# Substitutions in a minibinder against a tetratricopeptide repeat protein

The target is a tetratricopeptide repeat protein from *Blattabacterium cuenoti*.

Target sequence: MNKKKTKVNYLGFLGILSKYPSTKAGNISKYYAGVCYYQLGNYKKSIKMMESFSAKDDILLSSIKYGFIGDAFSQIGNNKEALKNYIKAAEIKENELTTPLYYYKAALLDFYMKRYKHSKYLLKKIEINYPFFLYKKNVEKYLMFIKNKLKISFYEKKPNYSLNFNKIKK

Starting binder sequence: MDELKERLIKFLKEKLEIMKKRAKENPNSYYKIIIRFIEEMIKSVEKEKDEITEGTYLTVIAKVMALFRI

The two are predicted to dock like this:
């Protein structure tokens, strides 16, 4: 990441905000400034800028706004707010691109926090409802890890199931 | 056609070709959904009667770059 280029970009977008604070250009400049603050490691200012950005009724930007805020909260170690924002990102404008992505990020965060029941719930949601999700293989991997951690579902899969020992350990 | 509109259509078509190449190399329906999003953006920009504002230009750029970050 080029810090000099990032700094110049956010100063330009702050200039647009100062001159045109309530225009469409001013609004989208908040998004770009939020991205730039994130790249500079100023996650609190990144969150503030993204919260002030209005995605209106745009499907993609609505989801990505809250997903980005979730990423920023995760970076500062506020996992409660990160999870909340990932779920909002997934559900605000449901679609095949961003909904499974942000359920996935929420599920990974739950997994990291050892909240396996809720992580499993989100991962199953993706598996059932979003069969074309780009990271489908990773979803399957995490479900298998959770099964082993809970030790509940392993027995139910025995009868016609040959486990690949190497896949389970990875 | 105004200068921002021409730049935007050129950008969109370039990004569309990159995504089509990805879909060819890895036939996943997920990439086809992204391609449809970009194609609809091109149509919307081409059908716009008014000059493209800088705000609209920046908004469309942001959306496409977000699709490439997924």
């Amino acid at each position: 990441m080029n810090k000099k280029k990032t700094k110049v970009n956010y100063l330009g977008f702050l200039g647009i905000l100062s001159k045109y604070p309530s225009t469409k250009a001013g609004n989208i400049s908040k998004y770009y400034a939020g991205v730039c603050y994130y790249q500079l490691g100023n996650y609190k200012k990144s969150i503030k800028m993204m919260e002030s950005f209005s995605a209106k009724d745009d499907i993609l930007l609505s989801s990505i706004k809250y997903g980005f805020i979730g990423d920023a909260f995760s970076q500062i170690g506020n996992n409660k707010e990160a999870l909340k924002n990932y779920i909002k990102a997934a559900e605000i404008k449901e679609n095949e691109l961003t909904t499974p992505l942000y359920y996935y990020k929420a599920a990974l965060l739950d997994f990291y926090m050892k909240r396996y029941k809720h992580s499993k719930y989100l991962l199953k949601k993706i598996e059932i409802n979003y069969p074309f999700f780009l990271y489908k293989k990773n979803v399957e991997k995490y479900l298998m890890f959770i099964k082993n951690k809970l030790k509940i579902s392993f027995y139910e899969k025995k009868p016609n199931y040959s486990l690949n020992f190497n896949k389970i350990k990875k | 056609m105004d200068e921002l509109k021409e730049r935007l259509i050129k950008f969109l078509k370039e990004k569309l070709e990159i995504m089509k190449k990805r879909a060819k190399e890895n036939p996943n329906s997920y990439y086809k959904i992204i391609i449809r999003f970009i194609e609809e953006m091109i149509k919307s920009v081409e059908k716009e009667k008014d000059e493209i504002t800088e705000g609209t230009y920046l908004t469309v750029i942001a959306k496409v770059m977000a699709l490439f970050r997924i």

All structures, and the effects attributed to each sequence change, are computational predictions rather than measurements.

## 1. T56I and L67M

In binder helix 3, T56 hydrogen-bonds to target K24 and L67 rests against target L60. With T56I and L67M, the variant ranks worse than the starting design, which remains the incumbent. The binder docks differently, with I56 against target Y10 and F13 and M67 lacking a stable partner. Either original contact may help hold the starting orientation.

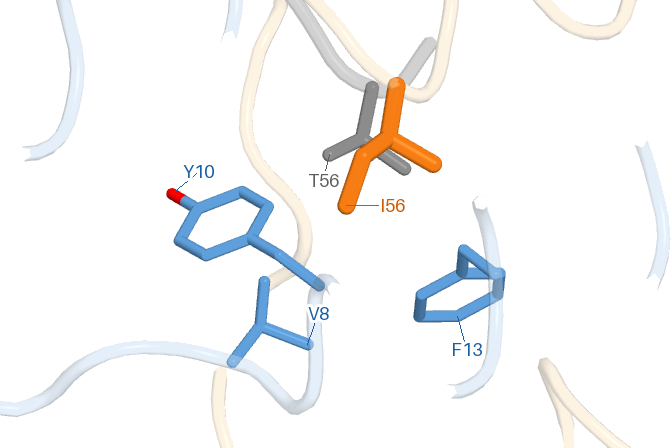
T56I near target V8, Y10 and F13, with the old binder superimposed on the new pose (old side chain gray, new orange, target residues blue). The close-ups each come from a single predicted structure, whose polar contacts are dashed; the text follows the consensus of the predictions, so the two can differ.

## 2. I33L and A66F

Binder I33, in helix 2, touches target E96 and L97, while A66, in helix 3, touches target I64. The I33L and A66F variant ranks better and becomes the incumbent. L33 keeps only E96, whereas F66 reaches target T98 as well as I64. The ring plausibly fills space that alanine leaves empty, although either substitution could supply the gain.

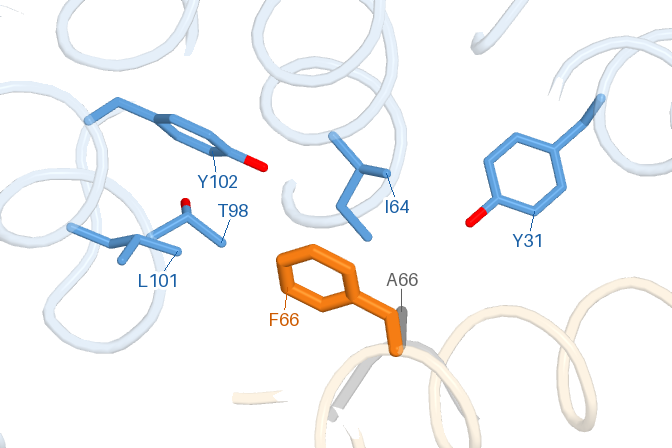
A66F among target Y31, I64, T98, L101 and Y102.

## 3. L33W and L58F

L33W and L58F enlarge two binder leucines: L33 beside target E96, and helix 3 residue L58 against target F13, I28 and Y32. Predicted affinity is far lower. W33 adds target L97, while F58 loses F13 but keeps its backbone hydrogen bond to Y32. The rings may fit poorly, though these modest contact changes hardly explain so large a drop.

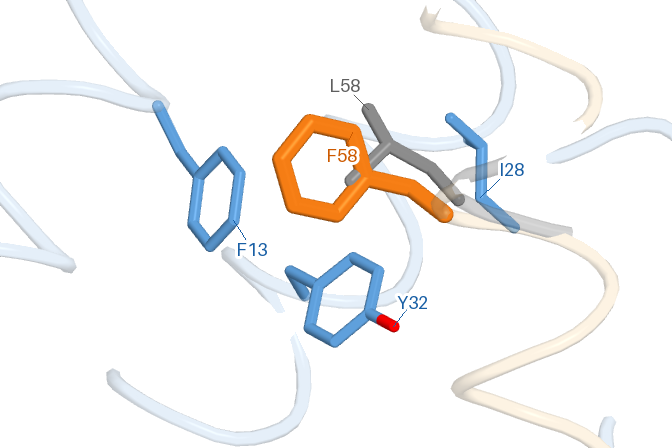
L58F beside target F13, I28 and Y32.

## 4. Y30M and F66P

Binder Y30, in helix 2, hydrogen-bonds to the backbone of target L97 and lies against L97, F133 and L134; binder F66 touches target I64 and T98. Introducing Y30M and F66P lowers predicted affinity. M30 keeps the nonpolar contacts without the hydrogen bond, P66 retains only I64, and binder K63 and L67 lose target L60. Proline, lacking a backbone NH, may also distort helix 3.

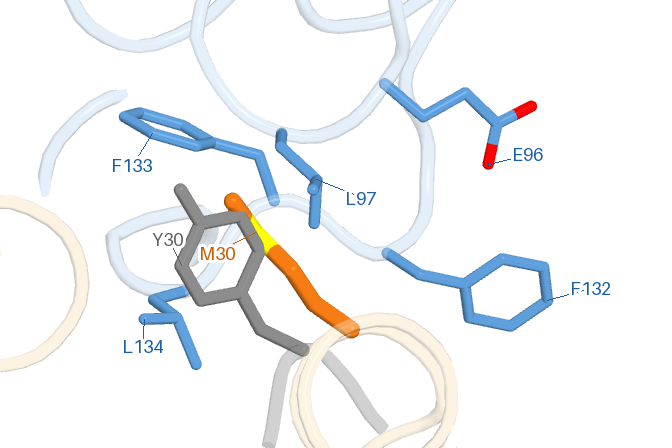
Y30M with target E96, L97, F132, F133 and L134.

## 5. G55R, L58M, A62V and K63A

These substitutions all fall in binder helix 3. G55 grazes target K24, A25 and I28; L58 and A62 together cover target F13, I28, Y31 and Y32; K63 forms a salt bridge with target D58 and touches L60 and L61. The variant ranks far worse. No reliable binding arrangement emerges, so crowding at the small residues and loss of the salt bridge are only possible explanations.

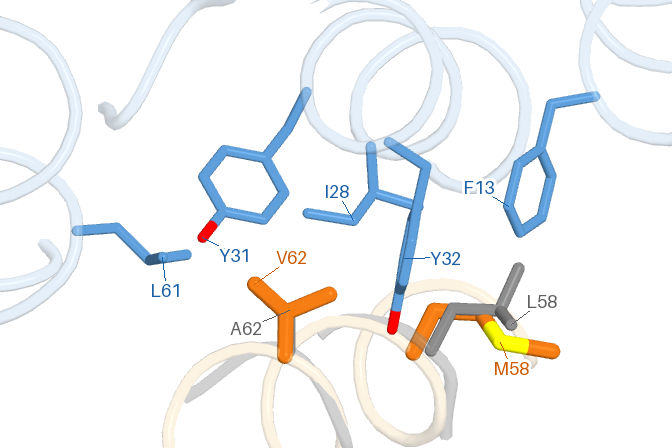
L58M and A62V, superimposed on the incumbent's pose, with target F13, I28, Y31, Y32 and L61.

## 6. Y30E, I34R, R69N and I70M

Binder Y30 bonds to the backbone of target L97, a residue that binder I34 just brushes. At the binder's C-terminus, R69 skims target Q39, and I70 touches target L101 and forms a backbone hydrogen bond to Y135. Predicted affinity is about unchanged after these substitutions, and the incumbent stays.

The binder shifts: E30 bonds to the backbone of target L134, R34 and M70 meet target L97, and N69 has no lasting contact. Gains and losses may cancel.

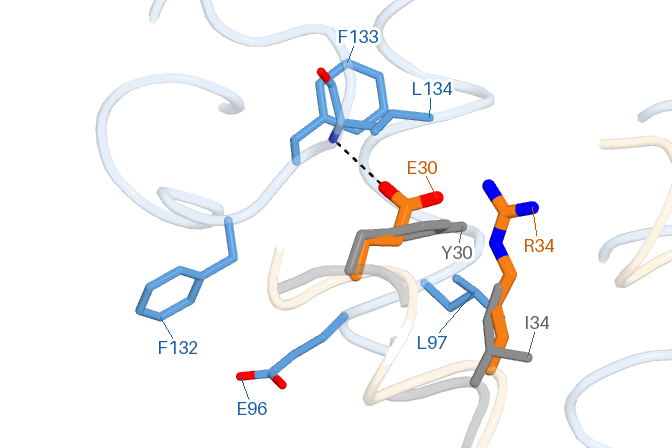
Y30E and I34R with target E96, L97, F132, F133 and L134.

## 7. L33E and F66L

L33E makes the binder residue beside target E96 acidic, and F66L removes the ring touching target I64 and T98. This pair ranks far worse. E33 only grazes target L97, L66 contacts target L60 and I64, and binder F37 loses L97. Repulsion from E96 and the smaller side chain at 66 could both contribute.

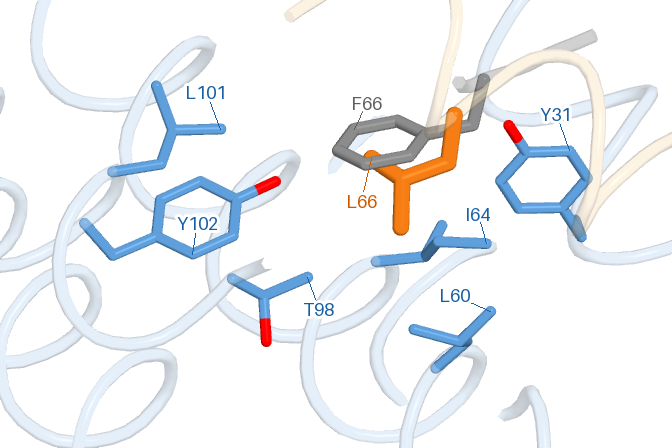
F66L among target Y31, L60, I64, T98, L101 and Y102.

## 8. L33Y and L67I

Binder L33 and L67 contact target E96 and L60, respectively. With L33Y and L67I, predicted affinity is much lower. Both new residues keep those partners, so the contacts do not explain the result. Tyrosine's bulk or isoleucine's branching close to the helix backbone might be responsible.

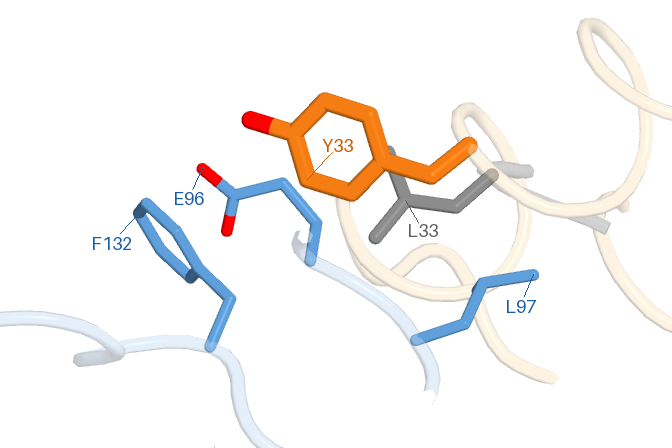
L33Y beside target E96, L97 and F132.

## 9. Y30I and K63H

Y30I replaces the binder tyrosine bonded to the backbone of target L97, and K63H replaces the lysine paired with target D58. The variant ranks far worse and cannot be placed on the target with confidence. Isoleucine's side chain cannot hydrogen-bond, and histidine is shorter than lysine and mostly neutral, so both polar anchors are probably lost.

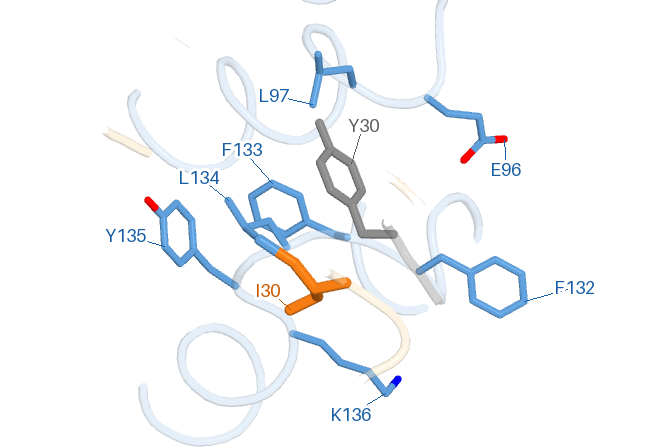
Y30I with target E96, L97, F132, F133, L134, Y135 and K136.

## 10. L33F, I34V, L58V and A62V

Binder L33 touches target E96 and I34 brushes target L97, while L58 and A62 both contact target Y32 and hydrogen-bond to it through their backbones. Together, the substitutions give far lower predicted affinity. F33 adds target F132 and V34 remains marginal, but V58 and V62 both lose Y32, and binder T56 loses its bond to target K24. The β-branched valines may prevent helix 3 from seating closely.

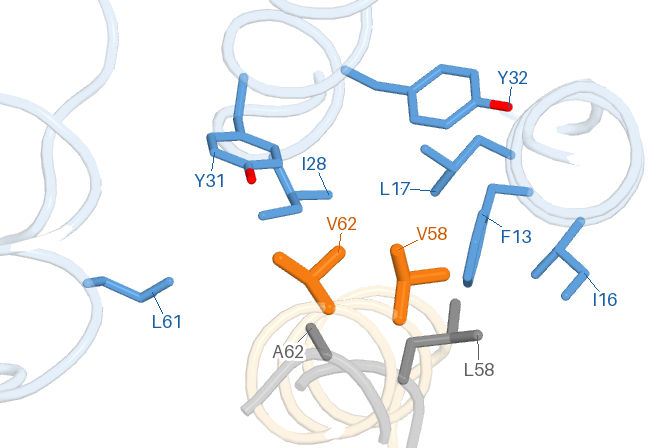
L58V and A62V with target F13, I16, L17, I28, Y31, Y32 and L61.

## 11. T53W and T59W

T53, in a binder loop, lightly touches target K24, and T59, in helix 3, meets target I28. The design carrying T53W and T59W ranks worse. Yet W53 leans on K24, and W59 spreads across target I28, F53, A55, D58 and L61, hydrogen-bonding to D58. The contacts offer no clear cause, showing that a broader interface need not rank better.

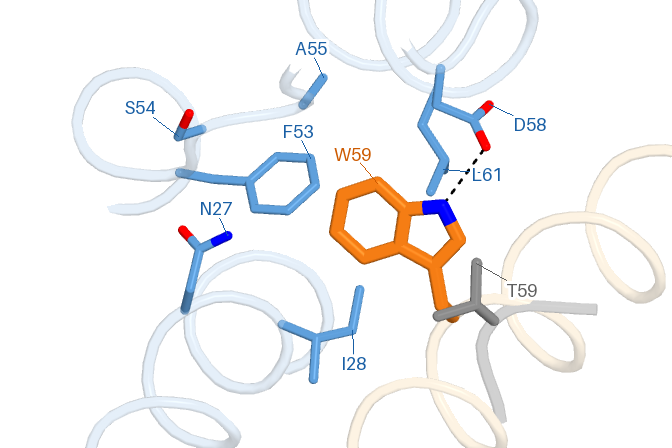
T59W among target N27, I28, F53, S54, A55, D58 and L61.

## 12. S29K and S44E

In binder helix 2, S29 touches target F132 and S44 has no stable target partner. S29K and S44E yield higher predicted affinity, and both are carried forward. K29 still meets F132, E44 remains free of the target, and binder F66 gains target L101. Lysine may suit the aromatic ring, and both replacements favor helices more than serine does, but neither effect is isolated.

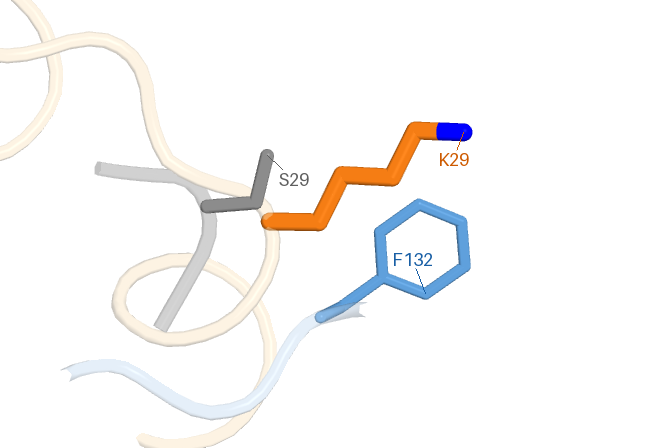
S29K beside target F132.

## 13. Y31H and E48H

Binder Y31, in helix 2, lies against target L134, whereas binder loop residue E48 makes no persistent target contact. After Y31H and E48H, the design ranks worse. Neither histidine holds a target contact, and binder F66 loses target L101. The smaller, more polar ring at 31 probably covers L134 less well.

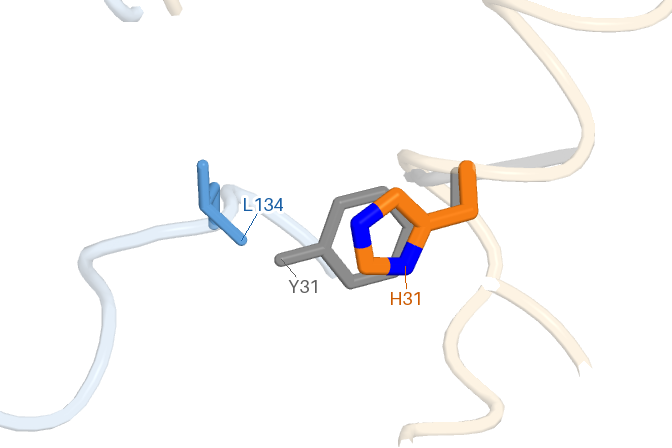
Binder Y31H beside target L134.

## 14. M41F and L67V

Target L60 is grazed by binder M41, in helix 2, and contacted more fully by binder L67. M41F with L67V lowers predicted affinity. F41 takes up L60 as V67 recedes. Binder Y30 loses its hydrogen bond and target F133, binder Y31 loses target L134, and binder E44 approaches the similarly charged target D58. Repacking around L60 may thus disturb helix 2.

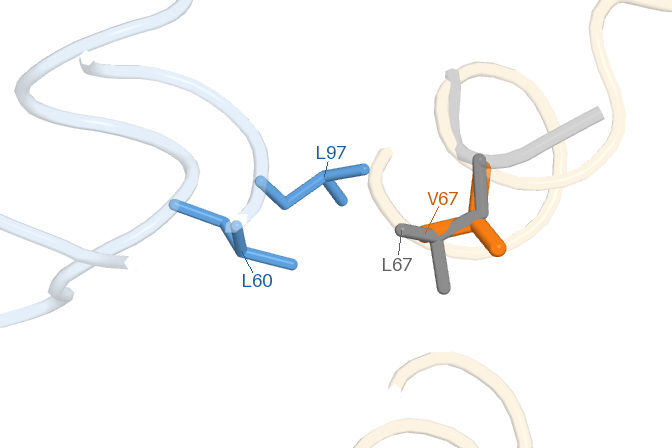
L67V with target L60 and L97.

## 15. L58K and I70V

In the incumbent, binder L58 touches target I28 and Y32, and terminal I70 touches target L97 and L101. The L58K and I70V variant ranks worse. K58 preserves its contacts and adds target A25, while V70 only skims target L134 and Y135. Placing a charge on a nonpolar patch and shortening the terminal side chain could each be costly.

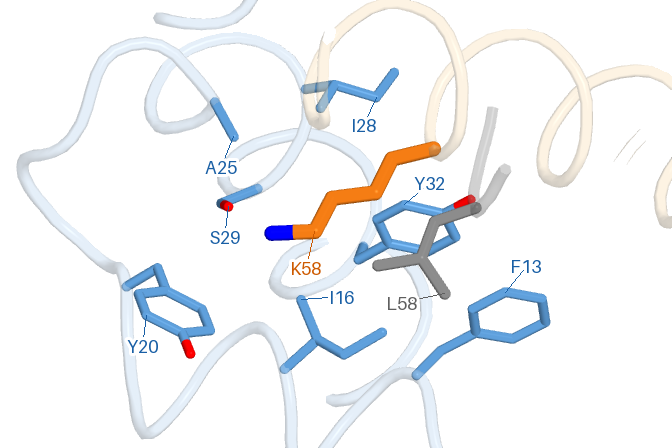
L58K among target F13, I16, Y20, A25, I28, S29 and Y32.

## 16. A23Y, Y30Q, M41A and D50E

Binder Y30 bonds to the backbone of target L97, and M41 brushes target L60. Binder A23, in helix 1, and D50, in a loop, have no stable target partners. This combination ranks better and becomes the incumbent.

Q30 hydrogen-bonds to the backbones of target E96 and L134 while touching L97, F132, F133 and L134. Binder N28 gains a bond to the backbone of target F132, and binder L33 regains target L97, although binder F37 loses target L60 and L97, and F66 loses target L101. Y23, A41 and E50 hold no target contact. Glutamine's amide bridging two target loops is therefore a plausible cause, though the other substitutions may act through the fold.

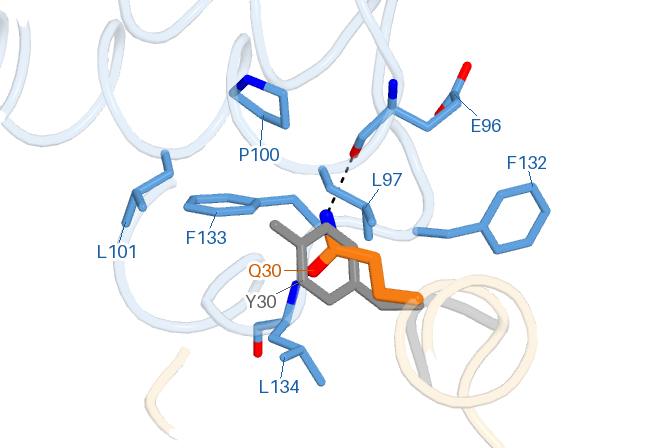
Y30Q with target E96, L97, P100, L101, F132, F133 and L134.

## 17. L33A and K63V

Binder L33 now touches target E96 and L97, and K63 still pairs with target D58 alongside L60 and L61. Shortening both through L33A and K63V leaves predicted affinity far lower. The variant has no dependable docking position, perhaps because both interface helices lose an anchor at once.

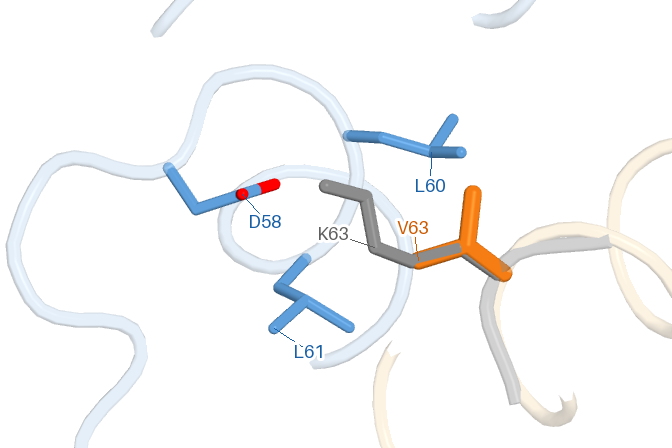
K63V, superimposed on the incumbent's pose, with target D58, L60 and L61.

## 18. Q30H, L33R, I34Q and K63R

Binder Q30, L33 and I34 gather around target L97, while K63 supplies the salt bridge to target D58. With all of them substituted, the variant ranks far worse. The binder adopts another orientation, in which H30, R33 and Q34 lack stable contacts and R63 meets target L17 and Y32. Retaining positive charge at 63 does not suffice here, possibly because helix 2 has lost its nonpolar face.

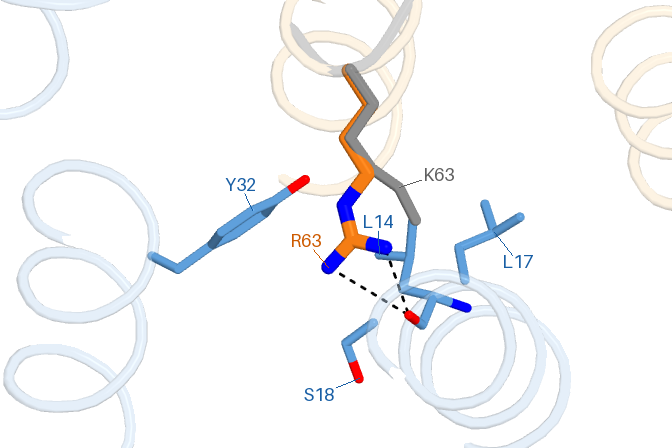
K63R near target L14, L17, S18 and Y32, with the old binder superimposed on the new pose.

## The final design and what the predictions favor

The best design is variant 16, which ranks far better than the start and carries A23Y, S29K, Y30Q, I33L, M41A, S44E, D50E and A66F.

Final binder sequence: MDELKERLIKFLKEKLEIMKKRYKENPNKQYKLIIRFIEEAIKEVEKEKEEITEGTYLTVIAKVMFLFRI

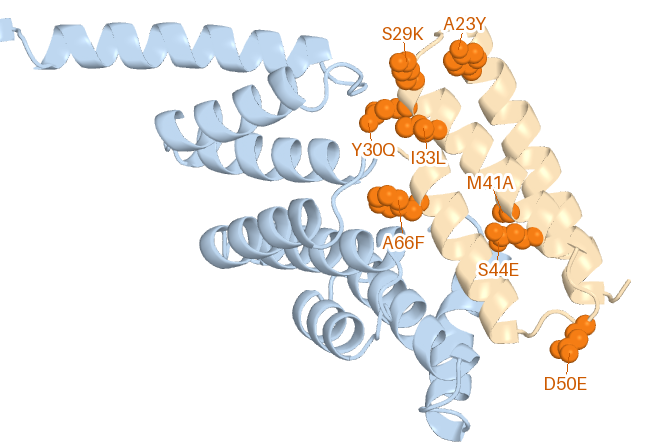
The final complex, with the target pale blue, the binder pale orange and side chains that differ from the start as orange spheres.

Binder helices 2 and 3 carry the confidently predicted interface. Because every variant combines substitutions, preferences at individual positions remain inferences.

Against the target loops containing E96, L97 and F132 to L134, the predictions favor backbone hydrogen bonds surrounded by nonpolar contact. In the binder, this means glutamine at 30, supported by N28, with lysine at 29, tyrosine at 31 and medium-sized aliphatic residues at 33 and 34. Every variant with an aromatic residue, a charged residue or alanine at 33 ranks far worse.

Along helix 3, they favor leucine at 58 against target F13, I28 and Y32, a small alanine at 62 against target Y31 and Y32, phenylalanine at 66 among target L60, I64, T98 and Y102, and leucine at 67 beside target L60. Lysine at 63 supplies the salt bridge to target D58, and every variant replacing it docks differently or unreliably. On this helix, the predictions argue against proline at 66, charge at 58, β-branching at 58, 62 or 67, and aromatic bulk at 58 or 59, even when it adds contacts.